Side-chain replacements in a nanobody against a YCII-related protein

A methionine on a helix, with a histidine one turn along, marked the site on the target, a bacterial YCII-related domain-containing protein. The binder was a nanobody of 125 residues. All structures and outcomes here came from computation, and no affinity was measured.

Target sequence: MQFVVIAYDGDDDNALERRMSVHDSHVNLAKEMLDSKRWLYAAGILDDNEKMIGSMVVCEFESRAQLEEEWFKKEPYILEDVWKKIKIHRAHVPSFLLTK

Starting nanobody: QVQLQESGGGLVQAGGSLRLSCAASGRTDSIYLIGWFRKAPGKEREFVAAIYISDDLIYYADSVKGRFAFSRDNAKNTVYLQMNSLKPEDTAVYYCVALTSSDVRAFFRGEGLYWGQGTQVTVSS

In silico complex, binder last:
């Protein structure tokens, strides 16, 4: 099952510090998810002033329950309140957009 | 033991550009995060930009995004801050800083850091 996860950072003065404080943990998790083909694509979300305001991930899991158990429960950006608002949508990625 | 030496400050008109340099020496292999803070009179110290040595990811403060560009020359143990579209509010002493632990919260508190002596940037209107 494919999903689009759209997550937004906080807008408080400490939001950047929270993101930076778990940088390595998140990057290591992202590498594991990419290697296991659970994350298909990811992007930082920017506003018109190039401020980082969130993250987008296109992913594939067997179920919504597996997504929560094997990603969200381990996600440093969730555990340390970097992402304040998270939206999850079922998705379909056309196969010609999935390149090696 | 890490030593940091800044250069490249000066006086420039609003809209102008300056390039700051910070040369690192000593135990440079222990550096986890290297970057810039600035301090203007009557204001608290402000984070400007930093790079993670392990993956070269760069973070910028919102006040400088799109105007400042951070870069690193690994062969010379030197980091640069290209400052474009300078504004009078960018006037400050700019400090190169290095963190040798993974405690990024201490970095934002100004604790356990190696500091350069600072270089003055003055932007006239």
């Amino acid at each position: 099952m494919q999903f689009v996860v759209i997550a937004y950072d906080g807008d408080d003065d400490n939001a950047l510090e929270r993101r930076m404080s778990v940088h390595d943990s998140h990057v290591n998790l992202a590498k594991e998810m990419l290697d296991s083909k659970r994350w298909l694509y990811a992007a930082g979300i920017l506003d018109d002033n190039e401020k980082m305001i969130g993250s987008m991930v296109v992913c594939e899991f067997e179920s919504r329950a597996q997504l929560e158990e094997e990603w969200f429960k381990k996600e440093p950006y969730i555990l340390e309140d970097v992402w304040k608002k998270i939206k999850i949508h079922r998705a379909h990625v056309p196969s010609f957009l999935l390149t090696k | 033991q890490v030593q940091l030496q800044e250069s490249g400050g000066g006086l420039v008109q609003a809209g102008g550009s300056l390039r700051l340099s910070c040369a690192a020496s000593g135990r440079t292999d222990s550096i986890y995060l290297i970057g810039w803070f600035r301090k203007a009179p009557g204001k608290e110290r402000e984070f400007v930009a930093a790079i993670y040595i392990s993956d070269d990811l760069i973070y910028y403060a919102d006040s400088v995004k799109g105007r400042f560009a951070f870069s690193r020359d690994n062969a010379k143990n030197t980091v640069y801050l290209q400052m474009n579209s300078l504004k009078p509010e960018d006037t400050a002493v700019y400090y190169c800083v290095a963190l040798t632990s993974s405690d990024v919260r201490a970095f934002f508190r100004g604790e356990g850091l190696y500091w350069g002596q600072g270089t003055q940037v003055t932007v006239s209107s």

Numbering runs sequentially along each chain, without an antibody scheme. In the starting model, the target's Met20 was surrounded by the binder's Leu33, Phe47, Tyr52, Tyr59, Val104 and Phe108, while the target's His23 and Asp24 faced CDR2 and CDR1. Each round changed one binder residue in the template, meaning the best design so far.

Round 1 put serine in place of Leu57, a CDR2 residue that packed on the target's His23. Applied to this binder, the replacement was predicted to be highly beneficial for binding, and the variant became the template. Ser57 only grazed the histidine, so a small polar side chain may have relieved crowding beside it.

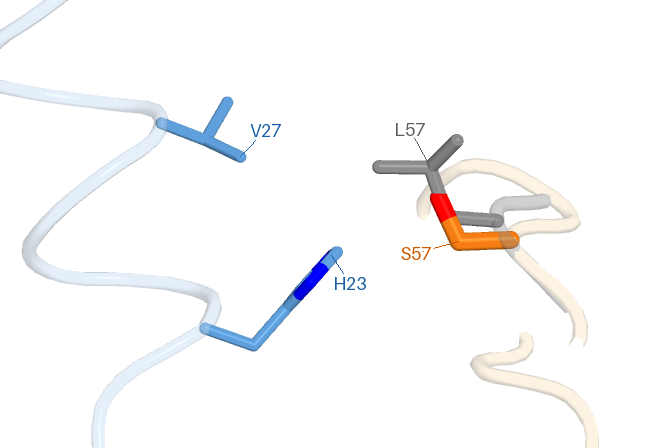
Serine in place of Leu57 near target His23 and Val27, with the old side chain gray, the new one orange and target residues blue. Here and below, any dashes link polar atoms that lie close in one sampled model; the text counts only contacts that most of the models share.

Round 2 put aspartate in place of Ser54, which lay in CDR2 and just reached the target's Asp24. When binding was modelled, the result was a large loss relative to the template. No reliable pose emerged. Repulsion between the two aspartates was conceivable in this template, but no contacts were available to support it.

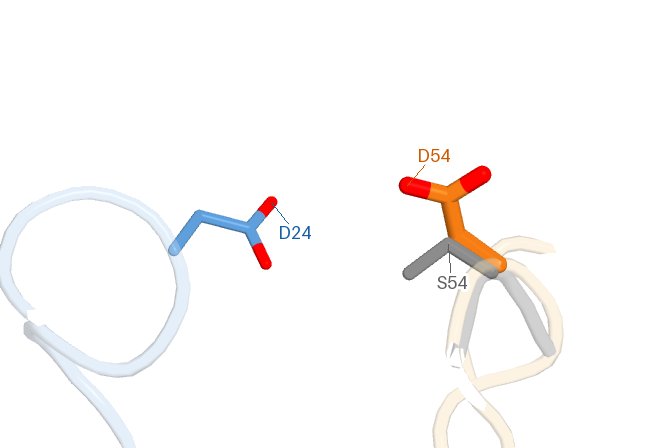
Aspartate in place of Ser54 near target Asp24, overlaid on the template's pose.

Round 3 tried tyrosine in place of Asp55, the CDR2 residue hydrogen-bonded to the target's His23. Introduced into the template, it produced a large loss in predicted binding. The complex could not be modelled with confidence. Either the added bulk or the missing negative charge might have been responsible.

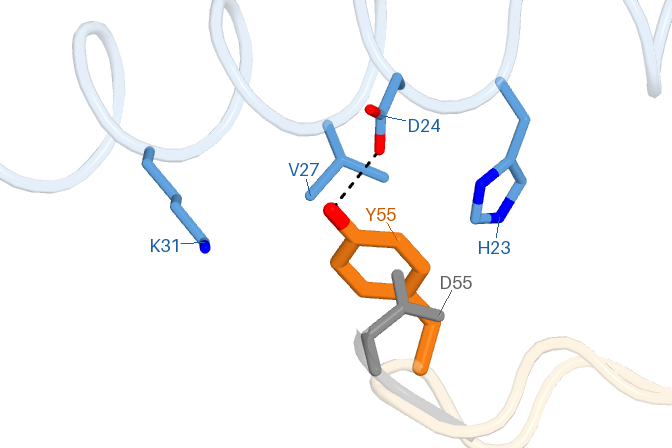
Tyrosine in place of Asp55, with target His23, Asp24, Val27 and Lys31.

Round 4 placed glutamate in CDR1 in place of Tyr32, which packed against the target's Asp24 and hydrogen-bonded to it. The computed change in binding was a decrease. Glu32 brought its negative charge close to Asp24, a likely source of repulsion. The binder's Tyr52 and Ser54 picked up contacts with Asp24, and its Tyr59 reached the target's Met52, but these evidently did not compensate.

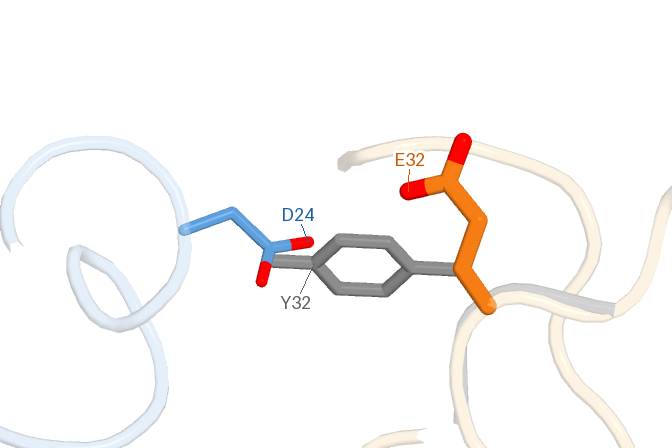
Glutamate in place of Tyr32 near target Asp24, with the old binder overlaid on the new pose.

Round 5 used tryptophan in place of the same Tyr32, exchanging the phenol that met the target's Asp24 for a double ring. The prediction classed this as strongly affinity-reducing. The variant had no dependable pose; perhaps the indole was too large or could not reproduce the hydroxyl's bond.

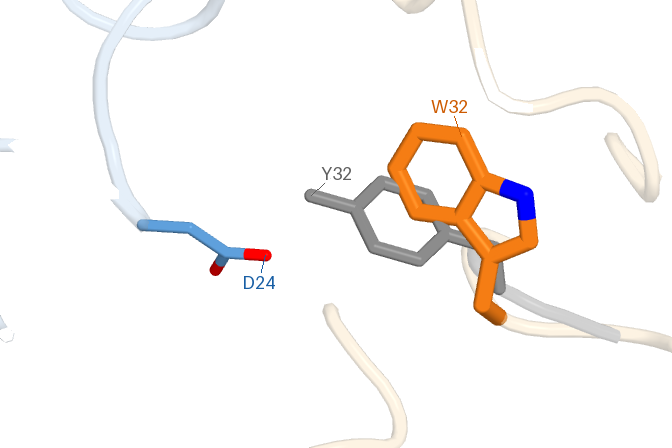
Tryptophan in place of Tyr32 near target Asp24, overlaid on the template's pose.

Round 6 put phenylalanine in place of Tyr32, removing only the hydroxyl that bonded to the target's Asp24. This was predicted to be detrimental to binding. The ring still packed on Asp24, but the hydrogen bond was gone, as was a salt bridge the template made between binder Arg105 and target Glu17. Together, the three replacements suggested that the position needed both a modest ring and its hydroxyl.

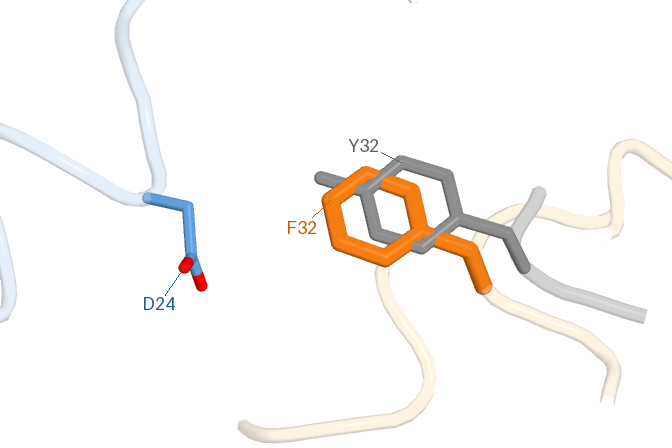
Phenylalanine in place of Tyr32, beside target Asp24.

Round 7 introduced proline in place of Ser54, at the fringe of the target's Asp24. Modelled binding fell far below the template's, and no trustworthy pose was found. Proline restricts the backbone and lacks an amide hydrogen, so it may have distorted CDR2.

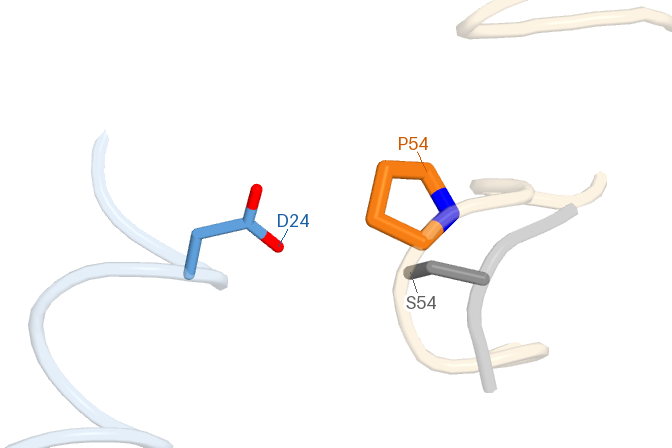
Proline in place of Ser54 near target Asp24, overlaid on the template's pose.

Round 8 put tryptophan in place of Tyr59. This CDR2 tyrosine lay across the target's Leu16, Arg19, Met20 and His23 and hydrogen-bonded to the histidine. The replacement produced a loss in predicted binding. Trp59 retained the first three partners but lost His23 entirely, suggesting that the indole supplied the packing without the well-placed polar tip.

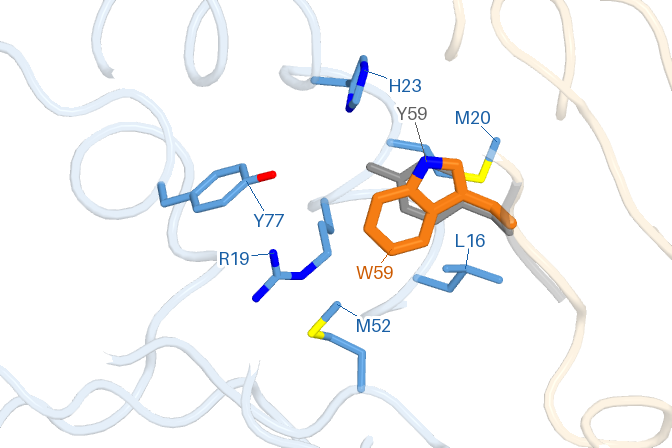
Tryptophan in place of Tyr59, with target Leu16, Arg19, Met20, His23, Met52 and Tyr77.

Round 9 tried leucine in place of Tyr59, on that same stretch of target helix from Leu16 to His23. Computed binding decreased sharply, and the binder could not be placed reliably. Leucine is hydrophobic but shorter and branched, and probably could not cover the surface that a flat ring had.

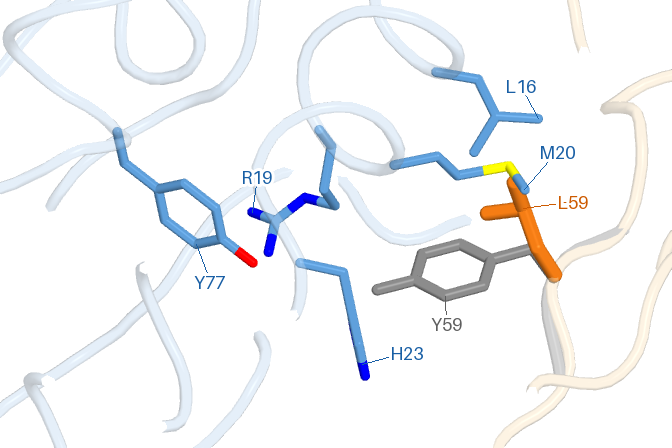
Leucine in place of Tyr59, overlaid on the template's pose, with target Leu16, Arg19, Met20, His23 and Tyr77.

Round 10 put phenylalanine in place of Tyr52 in CDR2. The tyrosine packed on the target's Met20 and His23 and hydrogen-bonded to the Met20 backbone. The change was predicted to enhance affinity, and it was carried into the template. Phe52 kept both packing contacts without the bond. A hydroxyl must shed water to enter an interface, and this one may not have repaid that cost.

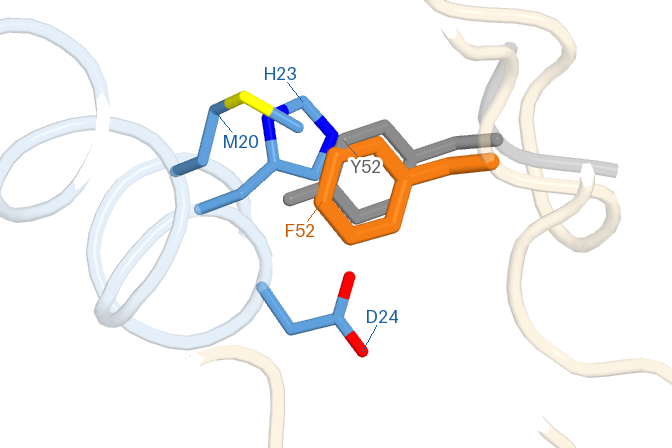
Phenylalanine in place of Tyr52, with target Met20, His23 and Asp24.

Round 11 placed lysine in CDR3 in place of Arg105, which in this template rested on the target's Ser21. The replacement was expected to be detrimental to binding. Lys105 also rested on Ser21, and the binder's Lys65 and Gly66 gained contacts with the target's Lys51 and Asn49, respectively. The contacts did not explain the loss, although arginine's broader charged group may better suit the nearby target glutamates.

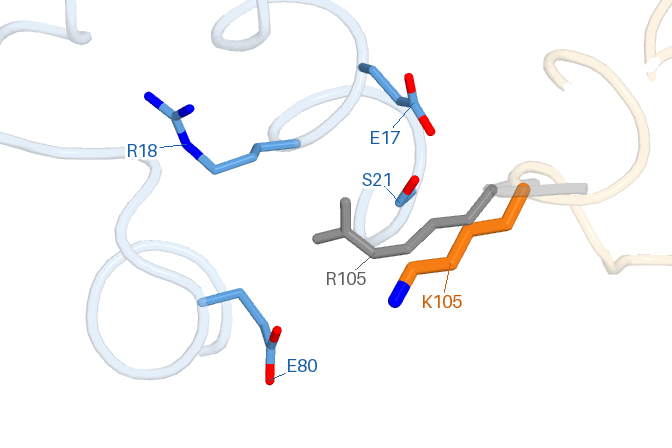
Lysine in place of Arg105, with target Glu17, Arg18, Ser21 and Glu80.

Round 12 put serine in place of Tyr59, the ring spanning the target's Leu16, Arg19, Met20 and His23. The modelled result was a large loss against the template, with no credible pose. A hydroxyl on so short a side chain presumably could neither reach as far nor replace the ring's packing.

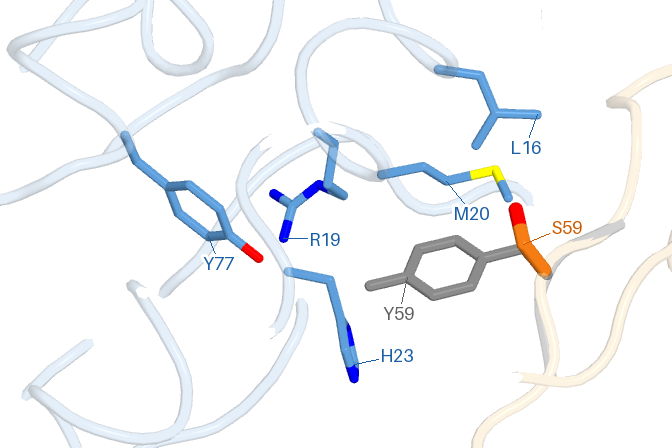
Serine in place of Tyr59, overlaid on the template's pose, with target Leu16, Arg19, Met20, His23 and Tyr77.

Round 13 used tryptophan in place of Asp55, which bonded to the target's His23 but also sat near the like charge of its Asp24. Introducing it lowered predicted binding. Trp55 packed on the target's His23, Asp24, Val27, Asn28 and Lys31 and bonded to Asp24, while binder Ser57 settled against His23. However, neither position 55 nor binder Tyr59 now hydrogen-bonded to the histidine. Broader contact apparently could not replace what the carboxylate had supplied.

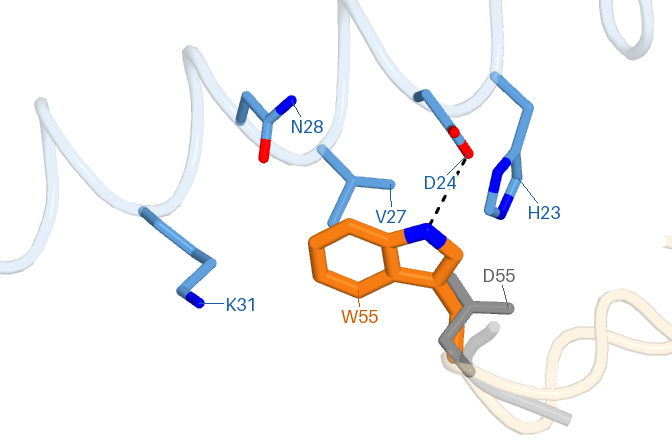
Tryptophan in place of Asp55, with target His23, Asp24, Val27, Asn28 and Lys31.

Round 14 put tryptophan in place of Phe52, which packed on the target's Met20 and His23. The computed change in binding was a decrease. Trp52 touched the same pair, but the binder's Leu33 lost contact with Met20. The larger ring probably disturbed the fit of its neighbours around the methionine.

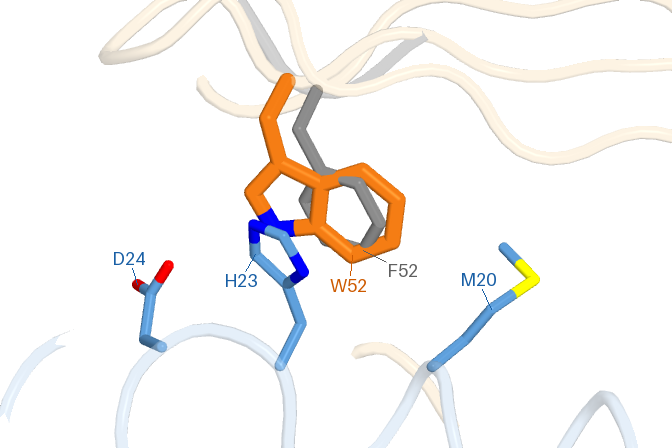
Tryptophan in place of Phe52, with target Met20, His23 and Asp24.

Round 15 returned to leucine in place of Tyr59, now with Phe52 present; the tyrosine still spanned the target's Leu16 to His23. The prediction was strongly affinity-reducing, again without a reliable pose. The apparent need for a ring here thus held in both templates.

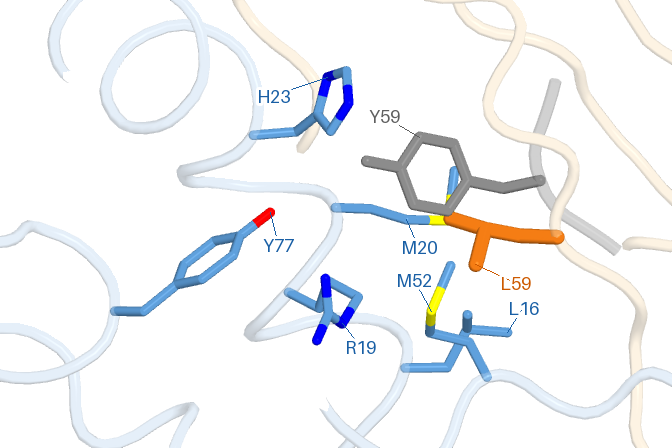
Leucine in place of Tyr59, with target Leu16, Arg19, Met20, His23, Met52 and Tyr77.

Round 16 tried valine in place of Phe108, a CDR3 residue packed on the target's Glu17 and Met20. It was predicted to be highly detrimental to binding. Val108 reached only Glu17. Binder Leu33 also left Met20, and binder Asp62 stopped packing on the target's Lys51. New contacts appeared, including binder Phe107 on Met20, but the smaller side chain seemed to have opened the enclosure around the methionine.

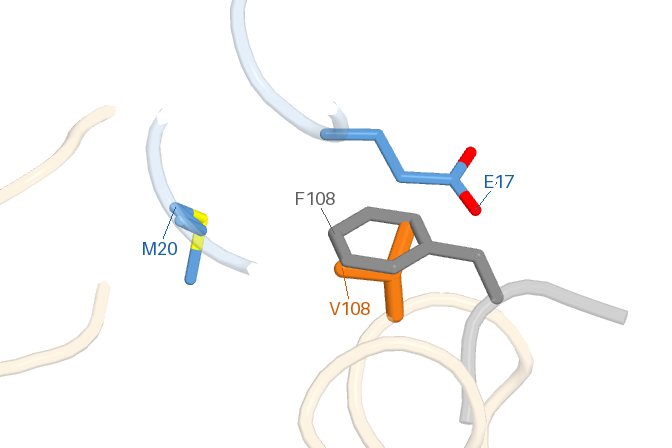
Valine in place of Phe108, with target Glu17 and Met20.

Round 17 revisited aspartate in place of Ser54, which still only brushed the target's Asp24. Modelled binding showed a gain, and the variant became the template. Asp54 packed on the target's His23 and hydrogen-bonded to it, while binder Asp55 and Tyr59 gave up their bonds to that residue. Tyr59 instead bonded to the target's Arg19 and packed on its Met52, and binder Tyr32 shifted its bond to the Asp24 backbone. This template differed from that of round 2 only by Phe52, so removing that hydroxyl may have permitted the rearrangement.

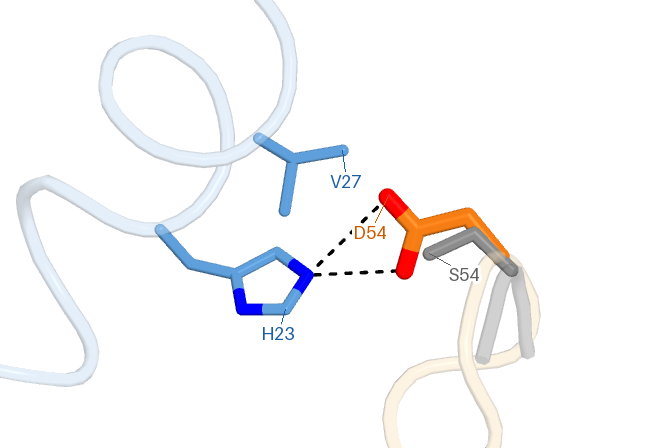
Aspartate in place of Ser54 near target His23 and Val27, with the old binder overlaid on the new pose.

Round 18 put asparagine in place of Asp55, by now only lightly touching the target's His23 and Val27. It produced a large loss in predicted binding. Asn55 bonded to His23, but binder Asp54 stopped packing there, and binder Tyr59 lost its Arg19 bond and Met52 contact. All three replacements at position 55 had removed the negative charge, which may have helped hold the loop in position.

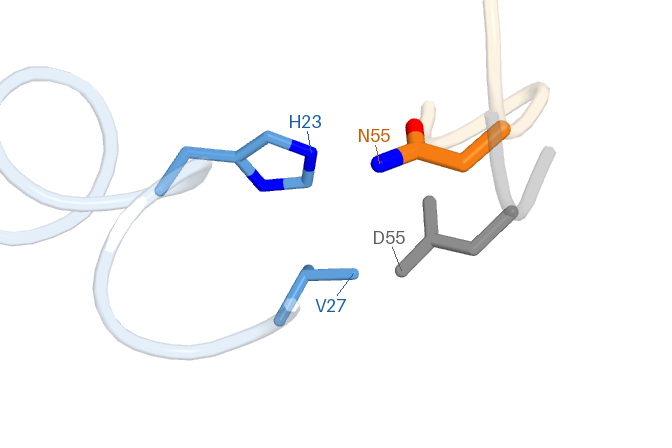
Asparagine in place of Asp55, with target His23 and Val27.

The best design overall came from round 17 and carried Phe52, Asp54 and Ser57. Its interface was modelled with confidence, and its predicted binding far exceeded that of the start.

Final nanobody: QVQLQESGGGLVQAGGSLRLSCAASGRTDSIYLIGWFRKAPGKEREFVAAIFIDDDSIYYADSVKGRFAFSRDNAKNTVYLQMNSLKPEDTAVYYCVALTSSDVRAFFRGEGLYWGQGTQVTVSS

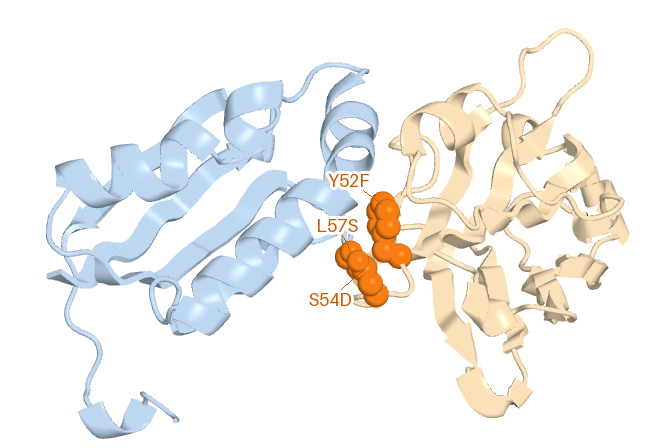
The whole final complex, with the target pale blue, the binder pale orange and side chains differing from the start as orange spheres.

For this target, the predictions favored a close hydrophobic enclosure of its Met20, with binder phenylalanines at 52 and 108 and tyrosine at 59, supported by the untested Leu33, Phe47 and Val104. Around the target's His23, they favored a small residue at binder position 57, aspartate at 55, and aspartate at 54 once Phe52 was present. The target's Asp24 was best met by Tyr32 with its hydroxyl intact. At the edges, Arg105 was preferred to lysine and ended in a salt bridge with the target's Glu80, while the untested binder Asp62 and Lys65 paired with target Lys51 and Asp47, respectively.

The predictions argued against tryptophan at binder positions 32, 52, 55 and 59, smaller side chains at 59 or 108, an acid at 32, proline at 54, and removing the charge at 55.